Target, deoxyuridine 5'-triphosphate nucleotidohydrolase from Dinothrombium tinctorium: MSLKPILKVKKITENAHLPQKCTEFSAGFDLFSAYDYVVNPKTRILIKTDLQFEFPENCYGRIAPRSSLASKFSIDIGAGVIDADFRGNVCVVFINNGKKKFDVKKGMRIAQIICEKYESPQIVEVDCLNKTERNEQGFGSTGL

Starting design, a 64-residue minibinder: DPDQERAQELQERMREAVARNDADAFIAALRALNDHFESQGDDPPFPLGPEAMEQIFRDALRSQ

Backbone model:
Amino acid sequence: MSLKPILKVKKITENAHLPQKCTEFSAGFDLFSAYDYVVNPKTRILIKTDLQFEFPENCYGRIAPRSSLASKFSIDIGAGVIDADFRGNVCVVFINNGKKKFDVKKGMRIAQIICEKYESPQIVEVDCLNKTERNEQGFGSTGL
Amino acid sequence: DPDQERAQELQERMREAVARNDADAFIAALRALNDHFESQGDDPPFPLGPEAMEQIFRDALRSQ
């Protein structure tokens, strides 16, 4: 019996690739494109993974950029929160900040997904907060 | 930036190979792009074997 949390993954189509851990100690799992796309400079598109996820209890998915695509092609990732109860096709908001077209090919690593624990606290409005040594006076609000 | 210029050049070679239906040129450029990433300690964009690379080429032809 495994004690390790399980990320359940379902392929929507034969085009999908299961997520793969980047390295043994990486927080993220690589996501792959299910289709071909051309992303023009200074634009964004939605890239389908054709995957559906069921995250471990108390986890959600965060889609993050791959540092290599960011450094080599000026790629960024928009949005990126995959709620724990979402069962649709996971898509990547893929942003080309570069000066040239970027070609996305089916089976290409385009982003990563991280399973992150989260809290769902009750929100309570208060008149004051605990004071801290940092409080408001760091480098921020006064600017002196 | 030479690293960005090399990566862009290799993508352009892949695009041109598809336009002229040249599988050998496509696979060579795809492998070179993977090698470029690996030479810098990055995971390659296409961790696939030769048969999968050929399938990527065929899919790209259909998308034209």
């Amino acid at each position: 019996m495994s004690l390790k949390p399980i990320l359940k993954v379902k392929k929507i189509t034969e085009n999908a690739h299961l997520p793969q851990k980047c390295t043994e100690f990486s927080a993220g799992f690589d996501l792959f494109s299910a289709y071909d796309y051309v992303v023009n400079p200074k634009t964004r598109i939605l890239i389908k993974t054709d995957l559906q996820f069921e995250f471990p209890e108390n986890c959600y998915g965060r889609i993050a950029p791959r540092s290599s695509l960011a450094s080599k092609f000026s790629i960024d990732i928009g949005a990126g929160v995959i709620d724990a109860d979402f069962r649709g096709n996971v898509c990547v908001v893929f942003i080309n900040n570069g000066k040239k077209k970027f070609d996305v090919k089916k089976g290409m690593r385009i982003a990563q997904i991280i399973c992150e624990k989260y809290e769902s606290p009750q929100i309570v409005e208060v008149d004051c907060l605990n004071k801290t040594e940092r409080n408001e006076q760091g480098f921020g609000s006064t600017g002196l | 930036d030479p690293d960005q210029e090399r990566a862009q050049e290799l993508q352009e070679r892949m695009r041109e190979a598809v336009a002229r239906n040249d599988a050998d040129a496509f696979i060579a450029a795809l492998r070179a792009l993977n090698d470029h990433f690996e030479s810098q300690g990055d995971d390659p964009p296409f961790p696939l074997g030769p048969e999968a690379m050929e399938q990527i080429f065929r899919d790209a032809l259909r998308s034209q």

The site comprised a helical patch of the target (S68, L69, S71, K72, F73), the adjacent R66, and a largely basic stretch from K100 to R109. Binder helices 1 and 2 met the helical patch, with helix 1 also reaching target D103, while the following loop and helix 3 lay along target K105 to R109. All structures and changes in binding were computed, and none was measured. Each variant was compared with the parent sequence, meaning the best design at that point.

P45->L altered a binder loop proline that rested against target M108 and made a backbone hydrogen bond with R109. The variant ranked lower. Leucine kept both contacts and reached target L69, but binder D43 lost its backbone hydrogen bond to target R66, suggesting that a loop adjustment offset the added packing.

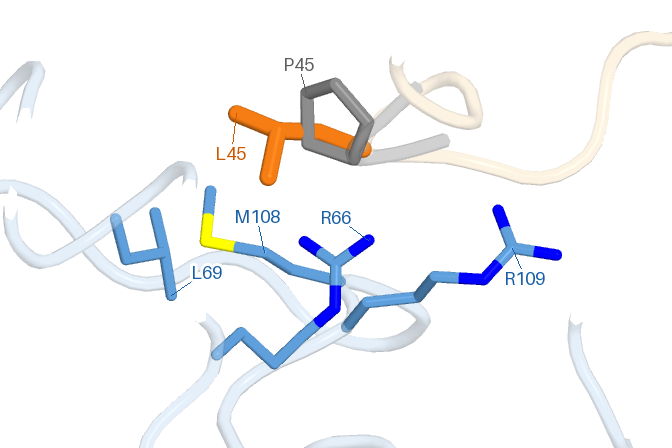
P45->L, with the old side chain in gray, the new one in orange, and target R66, L69, M108 and R109 in blue. Throughout, dashed lines are the polar contacts of just the one model drawn; the description keeps to bonds found in a majority of the models.

R15->L + P44->R + F46->M + I56->S replaced, respectively, residues contacting target D103 (a salt bridge), R109, the K105/M108 pair, and K105. Predicted binding was greatly reduced, and the binder could not be placed reliably. Losing the salt bridge and adding arginine near a basic surface may both have contributed.

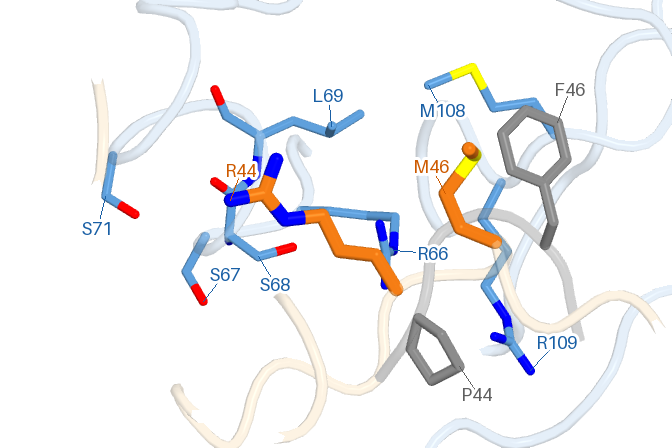
F46->M and P44->R, overlaid on the parent pose, near target R66, S68, L69, M108 and R109.

D42->L + P47->D exchanged a loop aspartate that touched target S68 and paired with K72, and a proline that grazed target G107 and R109. The pair was predicted to weaken binding sharply. No dependable arrangement emerged, possibly because leucine could not replace the polar interactions of aspartate.

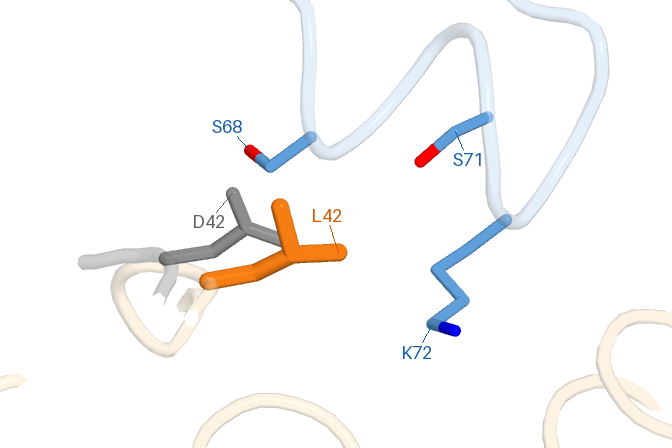
D42->L beside target S68, S71 and K72.

A7->L enlarged a helix 1 residue lying against target K72 and F73. Predicted binding was reduced, and the binding mode became uncertain. The helix probably approached the target too closely here to accommodate leucine.

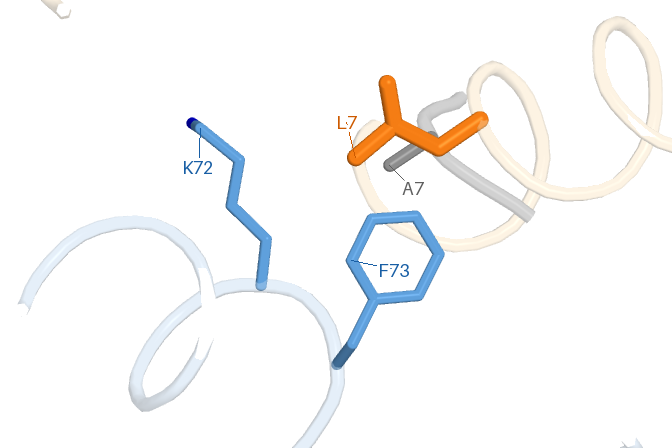
A7->L beside target K72 and F73.

F46->Y added a hydroxyl to the loop ring that contacted target K105 and M108. It was predicted to strengthen binding and entered the parent sequence. Tyrosine retained that packing, touched target G107 and hydrogen-bonded to the K105 backbone. These gains apparently outweighed the loss of hydrogen bonds from binder D43 and S63 to target R66 and D36.

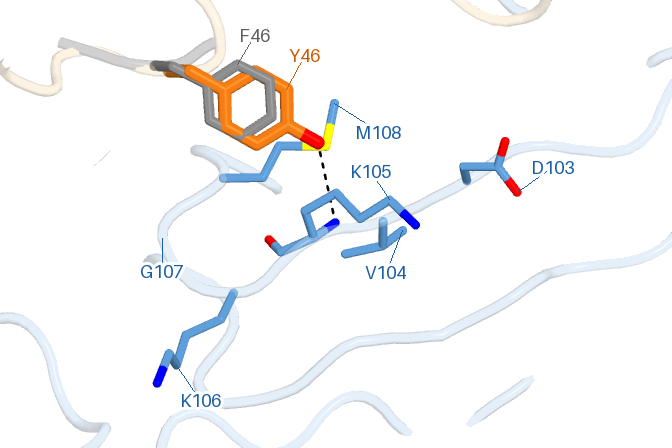
F46->Y along target residues D103 to M108.

P45->L was then made alongside Y46, again replacing the proline next to target M108 and R109. This variant ranked far lower. Leucine reached target L69 as before, but binder Y46 lost its new contacts, and binder R15 approached the like-charged target K101. The cost again seemed to arise away from the leucine itself.

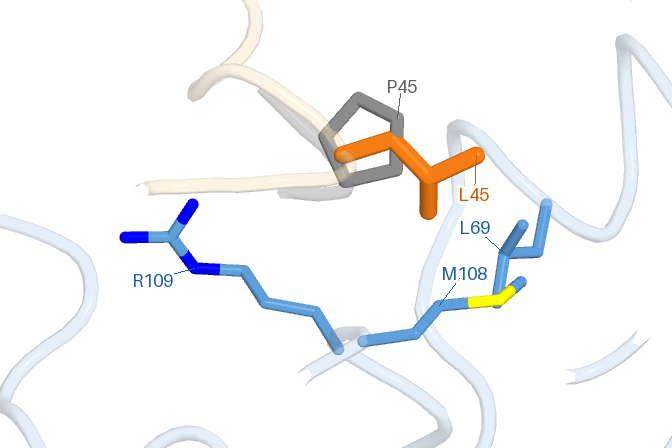
P45->L beside target L69, M108 and R109.

H36->K + Q40->E + P45->L + G49->S changed two helix 2 residues touching target K72, the same proline, and a loop glycine without a steady contact. Predicted binding improved, and all four were carried forward. Binder E40 and D3 formed salt bridges with target K72, K36 lay against it, and L45 spanned target L69 and M108. Binder D42 lost its bridge to that lysine, and Y46 its hydrogen bond. The new charge pairing may have made leucine worthwhile in this setting, but no single substitution could be credited.

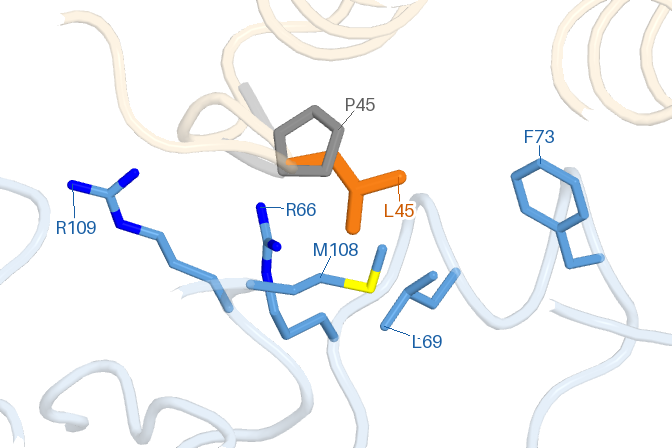
P45->L among target R66, L69, F73, M108 and R109.

L30->M + E54->R involved positions in helices 2 and 3 with no persistent target contact. The variant ranked higher and became the parent sequence. Neither new residue engaged the target steadily, so the contacts did not explain the gain.

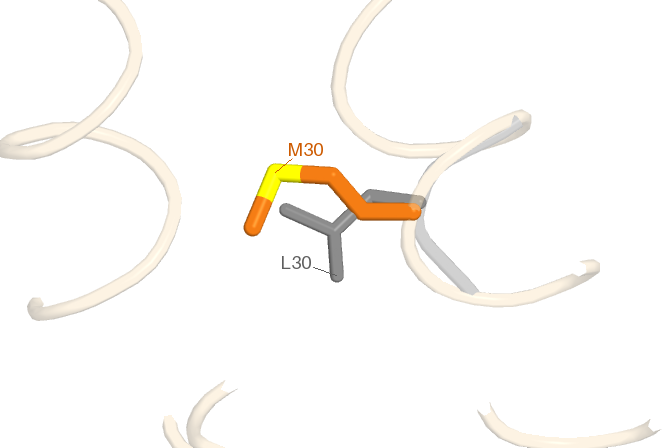
L30->M, with no target residue near enough to be drawn.

L45->V shortened the side chain spanning target L69 and M108. This was predicted to impair binding. Valine kept the backbone hydrogen bond to target R109 but lost both hydrophobic contacts, suggesting that the reach of leucine mattered in this parent sequence.

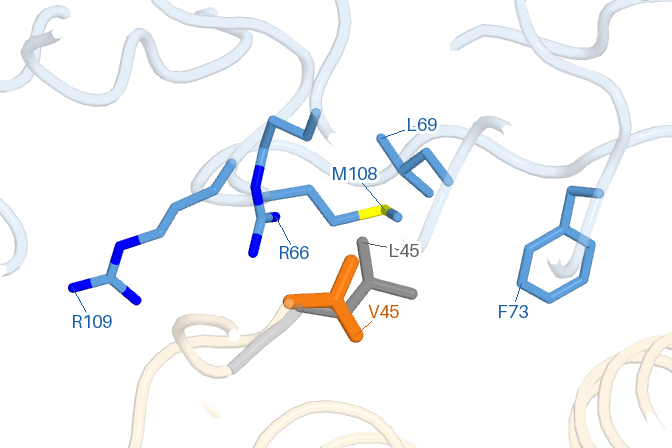
L45->V among target R66, L69, F73, M108 and R109.

K36->H + Y46->F restored two starting residues, replacing a lysine against target K72 and a tyrosine against target K105 and M108. The double reversion was predicted to destabilize the complex. Both positions kept their packing partners, and a like-charge pairing disappeared, so the contacts offered no clear explanation.

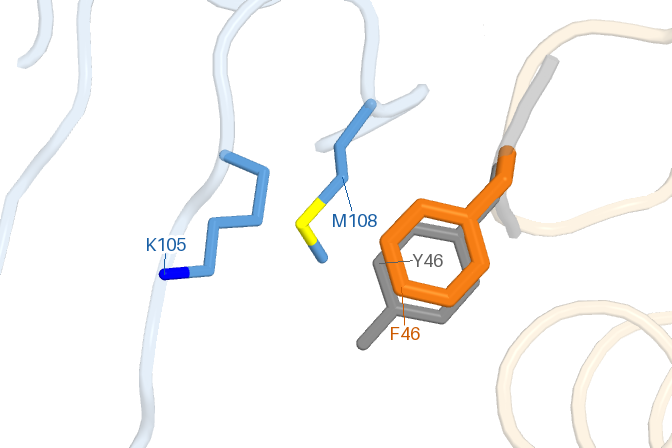
Y46->F beside target K105 and M108.

D42->L removed a carboxylate that by now formed a salt bridge with target R66 and hydrogen bonds with the backbone and side chain of S68. Predicted binding fell steeply, leaving no well-defined complex. Because this substitution stood alone, it pointed to the aspartate as a polar anchor that leucine could not imitate despite its similar shape.

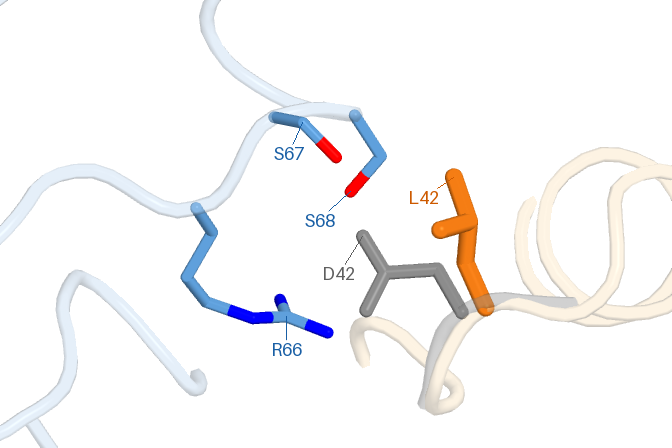
D42->L beside target R66, S67 and S68.

A7->L + Q11->L + F37->M + L45->F changed three binder residues surrounding target F73, plus the leucine on target L69 and M108. Binder Q11 also hydrogen-bonded to the target D103 backbone. The variant ranked far lower and had no reliable placement. A closely fitted hydrophobic patch was probably disrupted, although only A7->L had been tested alone.

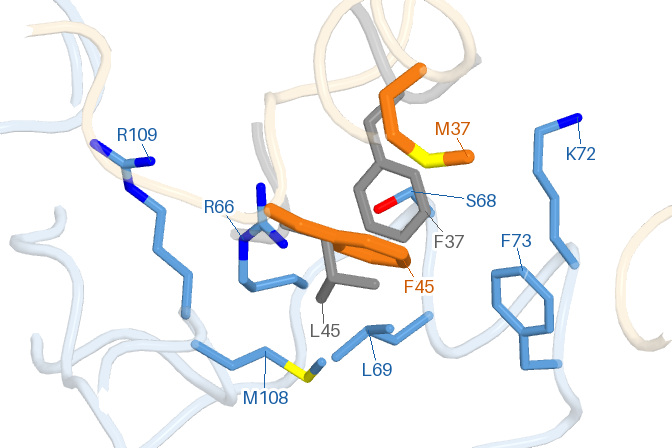
L45->F and F37->M near target L69, K72, F73 and M108.

L45->V + Y46->R altered the adjacent loop residues that covered target L69, K105 and M108. Predicted binding was strongly reduced, and the binder's position was unresolved. Valine alone had cost less, suggesting an added penalty for trading the aromatic ring for a positive charge near target K105.

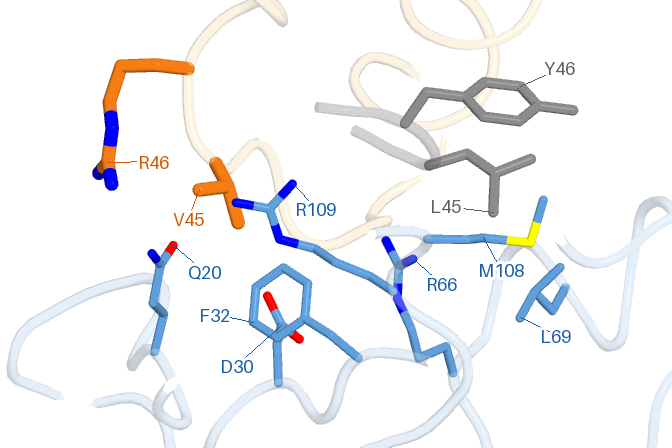
L45->V and Y46->R, overlaid on the parent pose, near target R66, L69, M108 and R109.

D3->E + Q4->W + E40->D + D43->L replaced two salt-bridge partners of target K72, a glutamine hydrogen-bonded to the target S71 backbone, and an aspartate beside target C22 and D30. The set was predicted to impair binding severely. Binder E3 made no steady contact and W4 packed without the hydrogen bond, whereas D40 kept its bridge and L43 touched target C22 and R109. The helix 1 losses may have dominated, despite a new bridge from binder E12 to target K100.

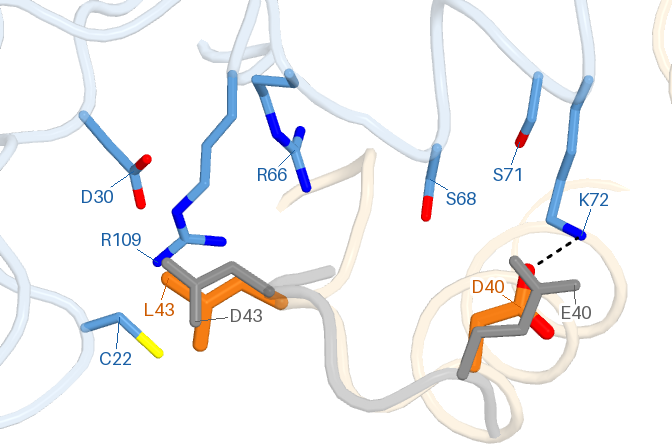
D43->L and E40->D near target C22, D30, R66, K72 and R109.

A7->D + R15->S + K36->E + L45->H affected two residues against target K72, the arginine paired with target D103, and the leucine on target L69 and M108. It ranked far below the parent sequence, with no trustworthy binding geometry. Plausible causes included polar groups on hydrophobic surfaces and removal of the arginine's salt bridge.

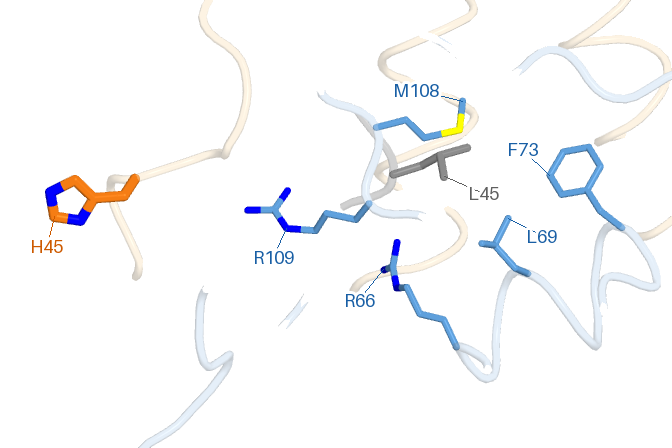
L45->H, overlaid on the parent pose, near target L69, F73 and M108.

F37->Q + A60->E replaced a helix 2 ring contacting target R66, S68, L69, K72 and F73, and a helix 3 alanine in marginal contact with target K105. The combination was predicted to destabilize the complex greatly, and its structure was uncertain. Loss of the broad aromatic contact seemed the likelier cause, though it was not isolated.

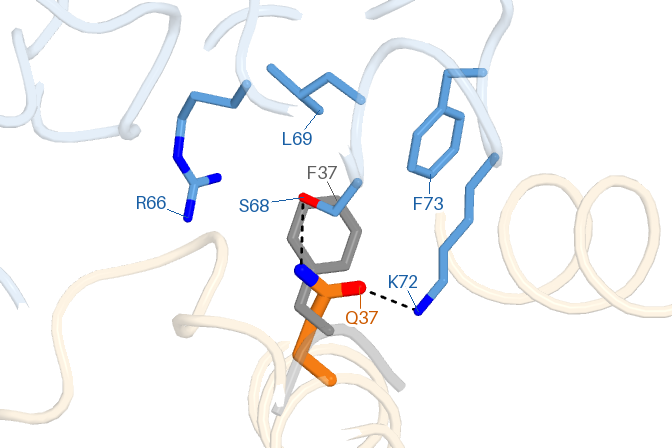
F37->Q among target R66, S68, L69, K72 and F73.

Q4->E + Q11->R + D42->L + D59->E changed the glutamines bonded to the target backbone at S71 and D103, the aspartate on target R66 and S68, and a residue that just reached target D36. Predicted binding was much weaker, and no convincing complex was obtained. D42->L had been very costly alone, so the other substitutions could not be judged.

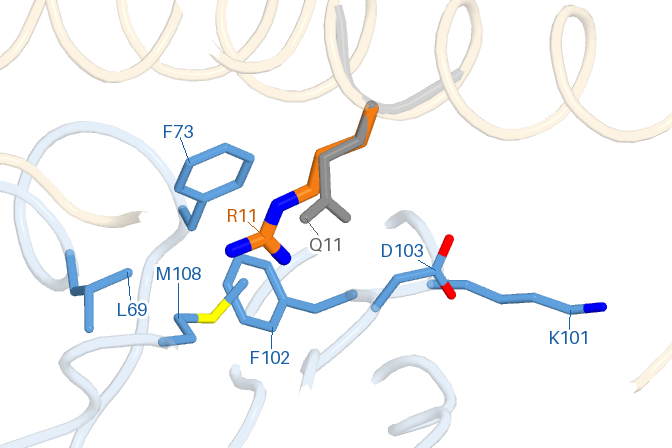
Q11->R, overlaid on the parent pose, near target F73, K101, F102 and D103.

The best design carried L30->M + H36->K + Q40->E + P45->L + F46->Y + G49->S + E54->R, ranked far higher than the start, and had a confidently predicted interface.

Final sequence: DPDQERAQELQERMREAVARNDADAFIAAMRALNDKFESEGDDPLYPLSPEAMRQIFRDALRSQ

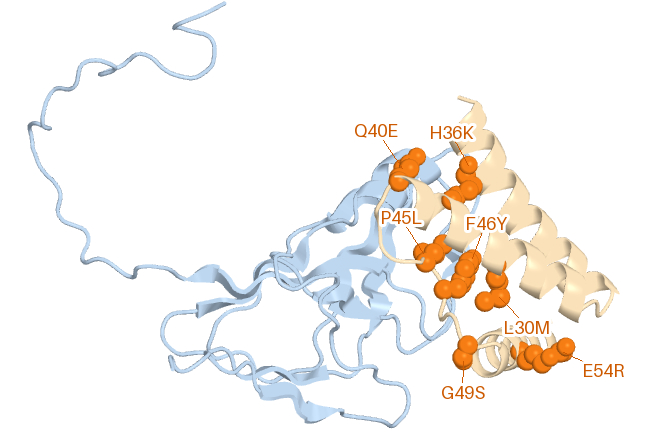
The final complex, with the target in pale blue, the binder in pale orange, and side chains differing from the start as orange spheres.

Overall, the predictions favored a fitted hydrophobic center with charge pairing around it. Target F73 was covered by a small residue at binder position 7, glutamine at 11 and an aromatic ring at 37. Tyrosine at 46 suited target K105 and M108. Leucine at 45 reached target L69 and M108 and outranked valine, but displaced proline only together with other substitutions. Among polar contacts, the evidence was clearest for aspartate at 42, facing target R66 and S68. The best design also had acids at 3 and 40 for target K72 and arginine at 15 for target D103, none tested singly. The predictions argued against bulk at 7, a hydrophobic residue at 42 and, less directly, a positive charge at 46 or loss of the ring at 37.